# A nanobody against the chaperone NapD, swap by swap

The target was the chaperone NapD from Pseudomonadota, or possibly one domain of it: MSDKGHHHSGKTDGGNPRMSICSLVVYSKPEKVPAVSKQISAMEGVEINADSGDGRLVVSIDHPDRSHCSKMIMDMSAMKGVINTSLIYEYYE

The starting binder was a nanobody of 118 residues: QVQLVESGGGLVQAGGSLRLSCVVSGSTLGSILNGWYRQAPGKQRELVAAIFDDGVPVYVDSVKGRFTISKDNAKKTVYLQMNSLKPEDTADYFCNLRSPSSTEGGVWGQGTQVTVSS

Folding the sequences together gives this model.
Amino acid sequence: MSDKGHHHSGKTDGGNPRMSICSLVVYSKPEKVPAVSKQISAMEGVEINADSGDGRLVVSIDHPDRSHCSKMIMDMSAMKGVINTSLIYEYYE
Amino acid sequence: QVQLVESGGGLVQAGGSLRLSCVVSGSTLGSILNGWYRQAPGKQRELVAAIFDDGVPVYVDSVKGRFTISKDNAKKTVYLQMNSLKPEDTADYFCNLRSPSSTEGGVWGQGTQVTVSS
Repeated sequence: MSDKGHHHSGKTDGGNPRMSICSLVVYSKPEKVPAVSKQISAMEGVEINADSGDGRLVVSIDHPDRSHCSKMIMDMSAMKGVINTSLIYEYYE
Repeated sequence: QVQLVESGGGLVQAGGSLRLSCVVSGSTLGSILNGWYRQAPGKQRELVAAIFDDGVPVYVDSVKGRFTISKDNAKKTVYLQMNSLKPEDTADYFCNLRSPSSTEGGVWGQGTQVTVSS
């Protein structure tokens, strides 16, 4: 991508939308993982990348709206069966 | 300050093997996950494999049975053994560590390129 990182003079010129990617661990009660997984997979831009088999899910959120990651993390934290969430990284283009 | 340095990338024929190393300097206290991620040109960075603080590894489906993540706490090094490599594995590979001192959610290395020729 020859021009990535060169559009910092304000608004972009209407080329590619900005990319926003977050990744986190969702800690769930093991018996609730099927229900938690179903709810997470239904969220816009959200993917379960890996499952430890003991209640820890590695989840990514890919969406052009930066506030979407924050909202999805908050919604995941409030899900029945979710003990905690922990952010791994955020990446913005 | 935590710093990560990846090494071990290179050019290899399909079916071959490589071992990536990620040397961690600085504090790793409070880490929840050490991970390997990859990014091919024009694609977003994606998880490959990660290892939790308690030593439990996780893998994405596309690498299960071919890749093994491990760590050596004494050497502060995280390894990714990559076997049965495919052209689809060609990417820049980045190490990530979730550190309590990071304001960006984690620390990245500069990457090491893996190229798998058919």

The site lay mostly on the β-strands of NapD. At one side, binder Leu33 and Arg98 rested against target Ile88, while binder Tyr37 and Trp108 met target Tyr89. The CDR2 loop of the binder covered target Val25, Ala50, Ser52 and Arg56. Its framework residues Gln44, Leu47 and Val60 reached target Ile21, Val58 and Asn49, respectively. Residues were numbered sequentially along each chain, without an antibody scheme.

None of these binders was made or assayed; structures and outcomes alike were computed. Each mutant was built on, and compared with, the best design so far, called the incumbent.

## CDR2 and its aromatic residues

The first swap, p.Tyr59Phe, removed the hydroxyl from a binder tyrosine that only grazed target Asn49 and Ala50. According to the structural model, it left binding essentially unaffected, and it was not kept. Phe59 grazed the same residues, so the hydroxyl probably contributed little.

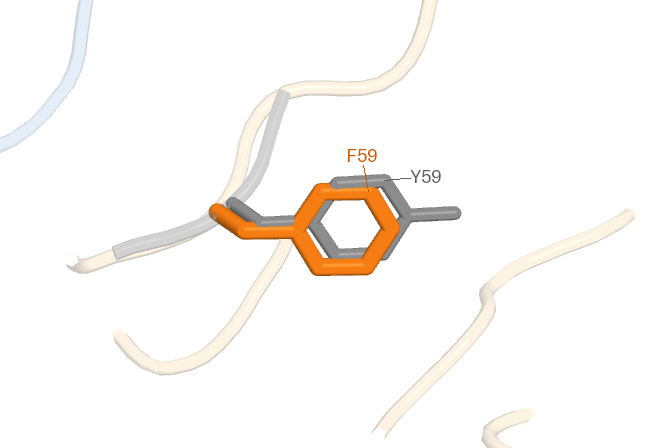
The p.Tyr59Phe swap, with the old side chain gray and the new one orange; target residues, blue in the close-ups, were too distant to draw here. Only one of the repeated predictions is pictured each time, with dashes for its possible hydrogen bonds; the text follows the consensus of the predictions, so the two can differ.

Binder Phe52 lay against target Val25 and Arg56, and p.Phe52Trp enlarged its ring. The swap was evaluated for its predicted effect on binding, and the call was strongly unfavorable. The mutant could not be placed reliably on NapD. One plausible reading was that the indole needed more room than this spot offered.

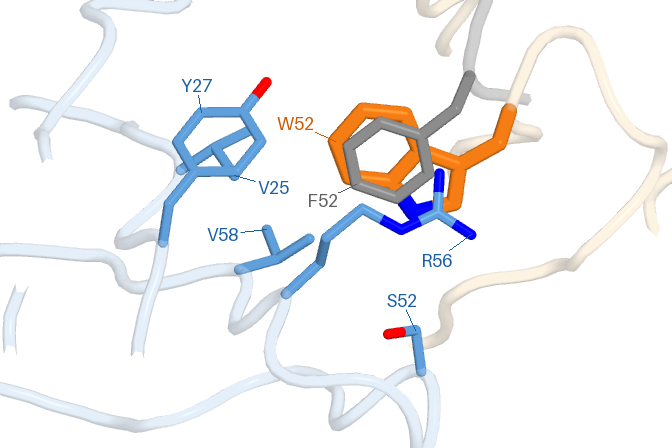
The p.Phe52Trp swap beside target Val25, Tyr27, Ser52, Arg56 and Val58.

## CDR3, its neighboring loops and the Ile88 strand

In p.Phe52Trp/p.Arg98Leu, the same swap over target Val25 and Arg56 was joined by the replacement of binder Arg98, which touched target Ile88 and hydrogen-bonded to the backbone of target Leu87. Against the incumbent, this mutant lost heavily on predicted affinity. Trp52 retained the old ring's partners, and Leu98 met target Val25 and Ile88. Binder Tyr37 gained contact with Ile88 as binder Leu33 lost it, and binder Arg45 gained a backbone hydrogen bond to target Tyr89. Tryptophan was the likelier culprit, having fared badly alone.

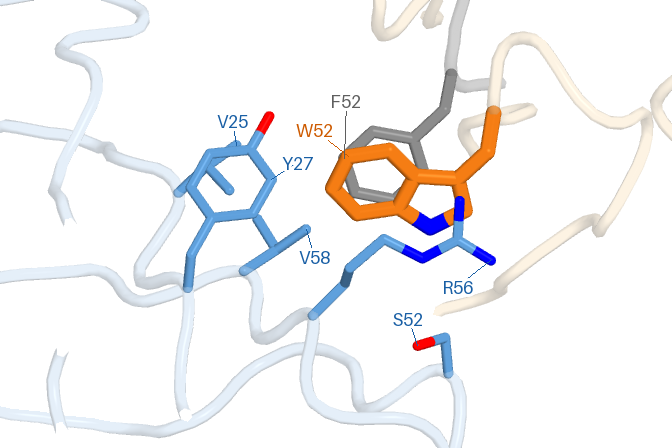
The p.Phe52Trp swap of this double mutant, with target Val25, Tyr27, Ser52, Arg56 and Val58.

The mutant p.Ile32Leu/p.Arg98Leu again removed the arginine from target Leu87 and Ile88, and also altered a CDR1 residue that brushed target Tyr27 and Ser86. What the pair did, basically, was boost predicted binding, and it became the incumbent. Leu32 stayed peripheral, Leu98 rested on Ile88, and in a shifted pose binder Arg45 gained a backbone hydrogen bond to target Tyr89. An uncharged side chain may have suited the hydrophobic Ile88 better, although neither swap was tried alone.

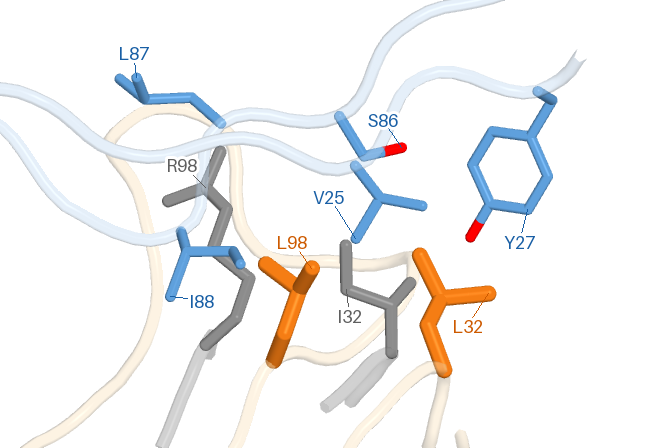
The p.Ile32Leu/p.Arg98Leu swaps with target Val25, Tyr27, Ser86, Leu87 and Ile88.

Next, p.Gly105His added a side chain to a CDR3 glycine that had scarcely reached target Leu87 and Ile88. On the matter of this swap, predicted binding was about unchanged, and the incumbent stayed. His105 leaned on Leu87 and the pose moved, but the extra contact apparently brought no net benefit.

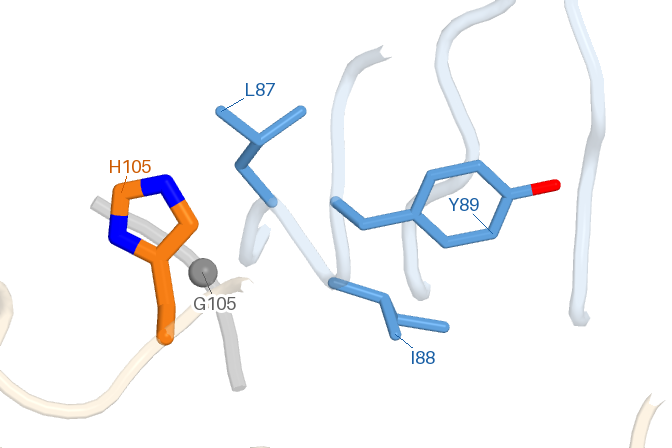
The p.Gly105His swap near target Leu87, Ile88 and Tyr89.

## Along CDR2 and CDR3

The pair p.Val58Trp/p.Asn96Tyr enlarged binder Val58, which sat against target Ala50 and Ser52, and binder Asn96, which only skimmed target Ile88. According to the structural model, it decreased binding sharply. No dependable arrangement of the complex emerged. Either ring might have crowded the target's strands, and their effects could not be separated.

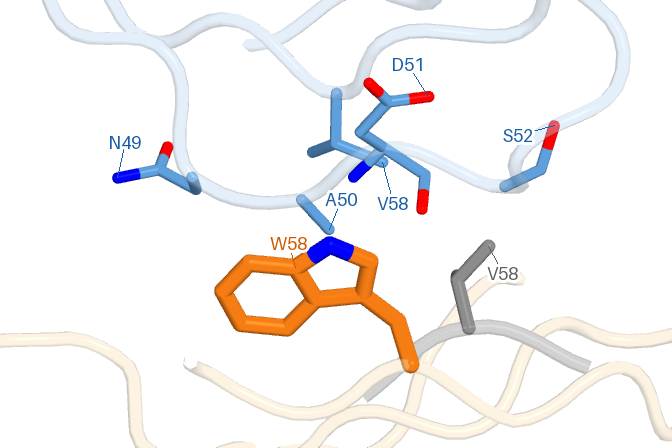
The binder's p.Val58Trp swap with target Asn49, Ala50, Asp51, Ser52 and Val58.

In p.Glu104Trp/p.Gly106Tyr, aromatic rings went into CDR3. Binder Glu104 had made marginal contact with target Leu87, while the backbone of binder Gly106 had hydrogen-bonded to that of target Ile88. When the pair was evaluated for binding, the computed call was strongly unfavorable. In an altered pose, Trp104 lay on Leu87 and Tyr106 on Ile88 and Tyr89, but the backbone bond was gone. Glycine permits close approaches and unusual backbone angles, which that bond may have required.

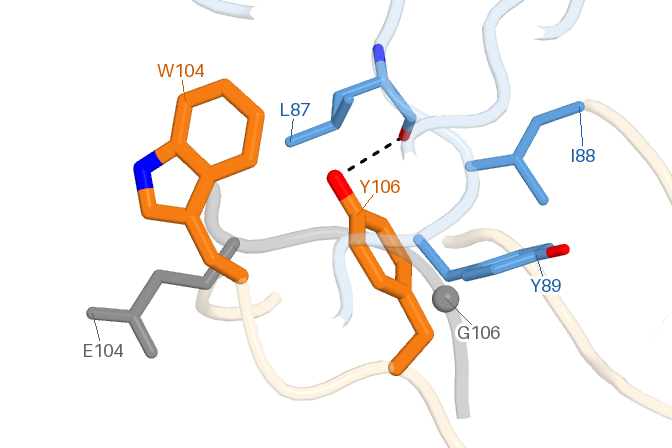
The p.Glu104Trp/p.Gly106Tyr swaps beside target Leu87, Ile88 and Tyr89.

With p.Tyr59Trp, a larger ring replaced the binder tyrosine at the fringe of target Asn49 and Ala50. Against the incumbent, the mutant roughly tied on predicted affinity and was not adopted. The pose shifted, yet Trp59 still hardly reached those residues, suggesting that this position lay too far out for ring size to matter.

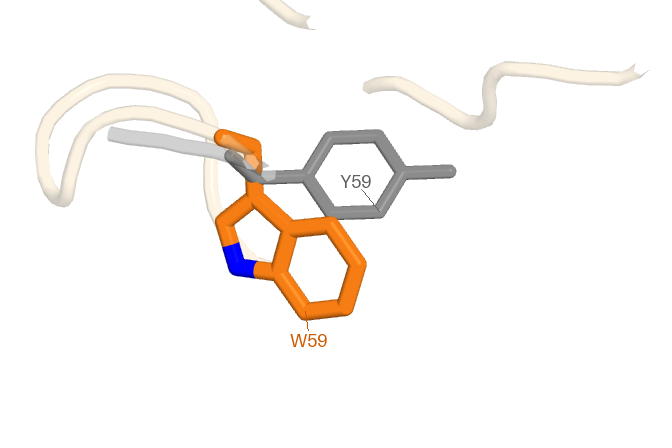
The p.Tyr59Trp swap, with no target residue near enough to be drawn.

The mutant p.Asp53Gln/p.Tyr59Arg made CDR2 more positive. Binder Asp53 had only brushed target Arg56, as Tyr59 had target Asn49 and Ala50. What these swaps did was reduce predicted binding greatly, leaving no trustworthy pose. Such faint contacts did not explain the loss, though a changed loop shape or a less welcome charge near Arg56 was possible.

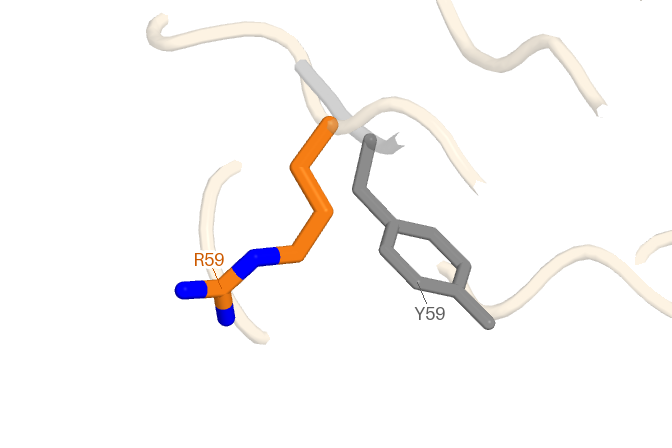
The p.Tyr59Arg swap of this pair, with no target residue within drawing distance.

## The Val25 patch and its surroundings

The pair p.Leu32Phe/p.Phe52Tyr changed binder Leu32, at the margin of target Tyr27 and Ser86, and added a hydroxyl to the ring covering target Val25 and Arg56. With these swaps, modelled binding suffered badly. The binder repositioned: Phe32 now met Val25 and Arg56, Tyr52 kept only Arg56, and binder Tyr37 reached target Ile88. The two new rings may have competed for one patch.

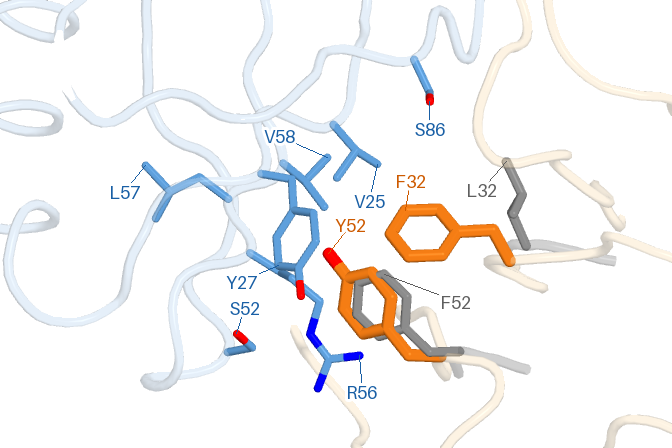
The p.Leu32Phe/p.Phe52Tyr swaps among target residues including Val25, Tyr27, Arg56 and Ser86.

In p.Leu98Ile/p.Gly106Lys, both old binder residues had engaged target Ile88, Leu98 through packing and Gly106 through its backbone hydrogen bond. According to the structural model, the pair decreased binding by a wide margin. Ile98 still touched Ile88, and Lys106 lay along target Leu87 and Ile88. However, the pose moved, the backbone bond at position 106 disappeared, and so did that between binder Arg45 and target Tyr89. This again hinted that the glycine mattered, without clearing the isoleucine.

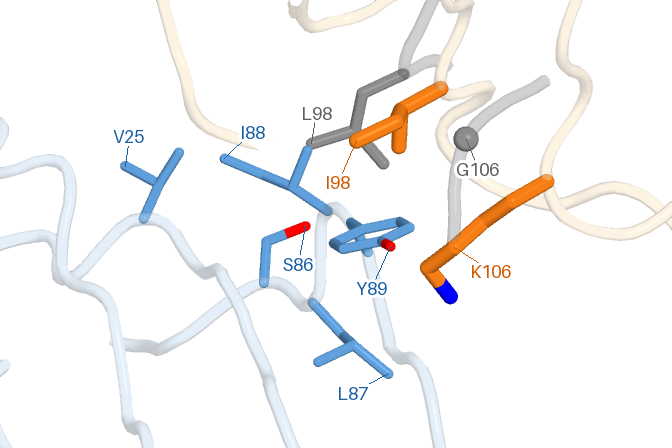
The p.Leu98Ile/p.Gly106Lys swaps with target Val25 and Ser86 through Tyr89.

Binder Asp54 formed a salt bridge with target Arg56 but also sat near the like charge of the target's own Asp54. The swap p.Asp54Phe, which removed the binder's charge there, was evaluated, and the predicted effect on binding was strongly unfavorable. No reliable pose was found. The salt bridge was probably worth more than any relief from repulsion.

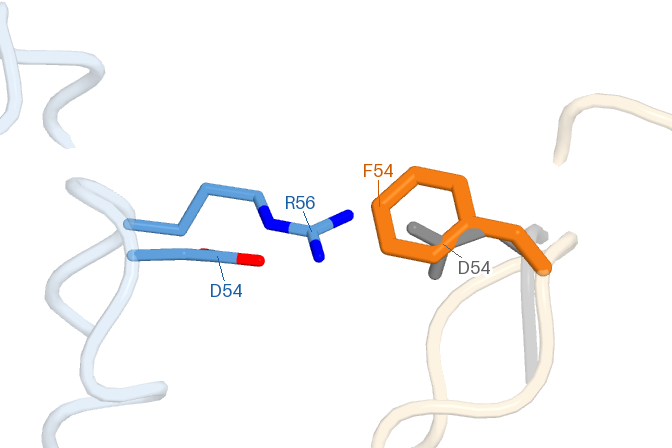
The binder's p.Asp54Phe swap, laid onto the earlier design's pose, with target Asp54 and Arg56.

## CDR3 near Ser86 and Leu87

The swap p.Leu98Gln put a polar amide in place of the binder leucine resting on target Ile88. Against the incumbent, this mutant won on predicted affinity and took its place, carrying Leu32 along. Gln98 hydrogen-bonded to the backbones of target Ser86 and Leu87 and to the Ser86 side chain, while nestling against Leu87 and Ile88. The pose shifted, and binder Arg45 lost its backbone bond to target Tyr89, so that bond appeared dispensable. Glutamine seemed to combine leucine's packing with hydrogen bonding, without arginine's charge or length.

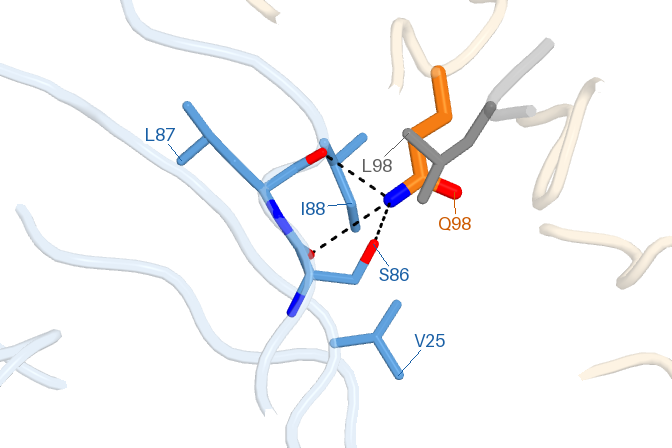
The p.Leu98Gln swap with target Val25, Ser86, Leu87 and Ile88.

Further along CDR3, p.Ser102Pro replaced a serine in glancing contact with target Leu87. Basically, it left predicted binding as it was, and it was not carried forward. Pro102 remained just as peripheral, and the loop apparently tolerated its stiffer backbone without profiting.

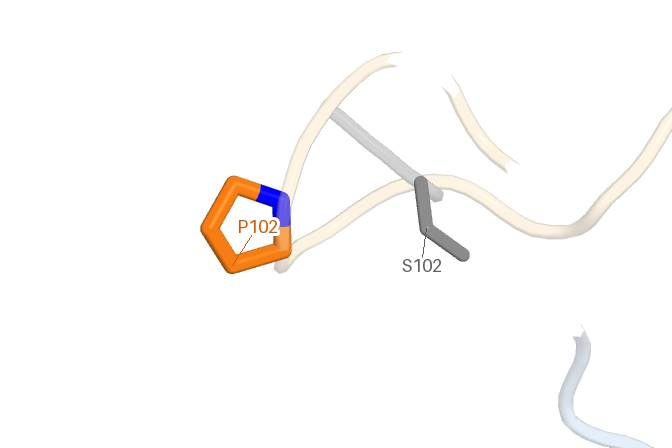
The p.Ser102Pro swap, with the old binder laid onto the new pose and no target residue close enough to show.

## CDR2 around Arg56

With p.Asp54Tyr, a phenol replaced the binder carboxylate that paired with target Arg56. On the matter of this swap, expected binding suffered severely, and the binder could not be positioned with confidence. As with phenylalanine, the likely cause was the missing salt bridge, although ring bulk could have contributed in both cases.

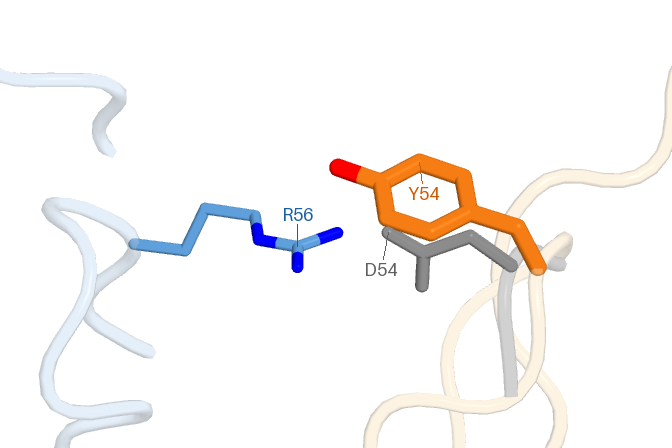
The p.Asp54Tyr swap, laid onto the earlier design's pose, beside target Arg56.

The pair p.Phe52Ile/p.Val58Pro removed the binder's ring from target Val25 and Arg56, and its valine from target Ala50 and Ser52. According to the structural model, binding decreased steeply. No convincing complex was obtained. Isoleucine lacks a flat face to lay against arginine, and proline can distort a strand, so either might have been responsible.

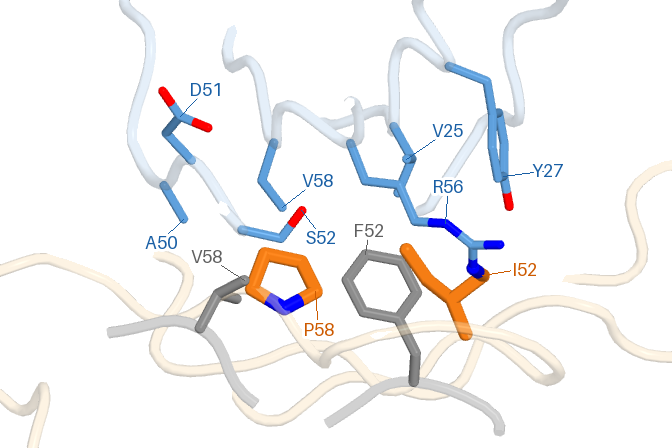
The p.Phe52Ile/p.Val58Pro swaps among target residues including Val25, Ala50, Ser52 and Arg56.

On its own, p.Phe52Tyr added just a hydroxyl to the binder ring over target Val25 and Arg56. It was evaluated for its predicted effect on binding, and the call was unfavorable, so the incumbent stayed. Tyr52 kept the same partners, leaving the loss unexplained by contacts. Partial burial of the hydroxyl may have carried a cost.

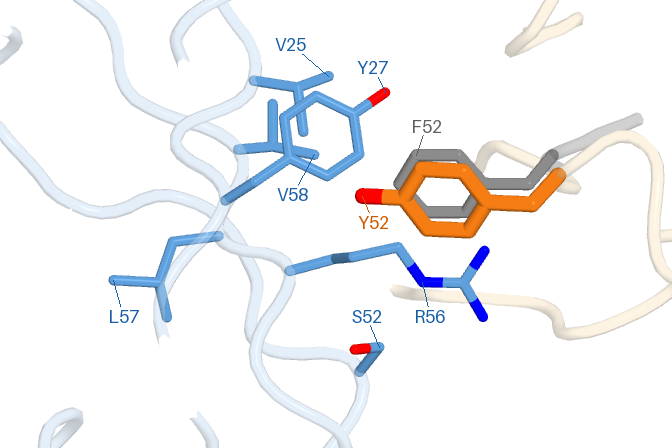
The p.Phe52Tyr swap among target residues including Val25, Tyr27, Arg56 and Val58.

## The whole interface

The best design overall was p.Ile32Leu/p.Arg98Gln relative to the start, with better predicted binding and a confidently modelled interface: QVQLVESGGGLVQAGGSLRLSCVVSGSTLGSLLNGWYRQAPGKQRELVAAIFDDGVPVYVDSVKGRFTISKDNAKKTVYLQMNSLKPEDTADYFCNLQSPSSTEGGVWGQGTQVTVSS

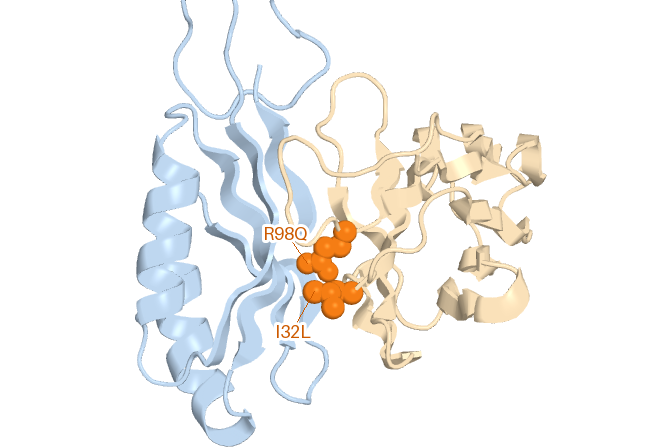
The final complex, with NapD pale blue, the binder pale orange and the side chains that differed from the start as orange spheres.

Much of this interface was inherited. Binder Leu33 lay on target Ile88, binder Tyr37 and Trp108 on target Tyr89, and binder Leu47, Val58 and Val60 across target Asn49, Ala50, Ser52 and Val58. In the final model, binder Val56 also met target Arg56, while binder Gln44 touched target Met19 and Ile21 and hydrogen-bonded to target Asp62.

The predictions favored a neutral amide at binder position 98, able both to pack against and to hydrogen-bond with the target strand from Ser86 to Ile88. They favored phenylalanine at binder position 52, over target Val25 and Arg56, and aspartate at position 54 to pair with that arginine. Keeping binder Gly106 and Val58 also looked preferable, though that evidence came only from double mutants, and the contribution of Leu32 was never isolated.

Aromatic exchanges at binder position 59, proline at 102 and histidine at 105 made little predicted difference. What the predictions advised against was enlarging or hydroxylating the ring at 52, trading the salt bridge at 54 for an aromatic ring, and adding bulk to CDR3 at the expense of its backbone hydrogen bond to target Ile88.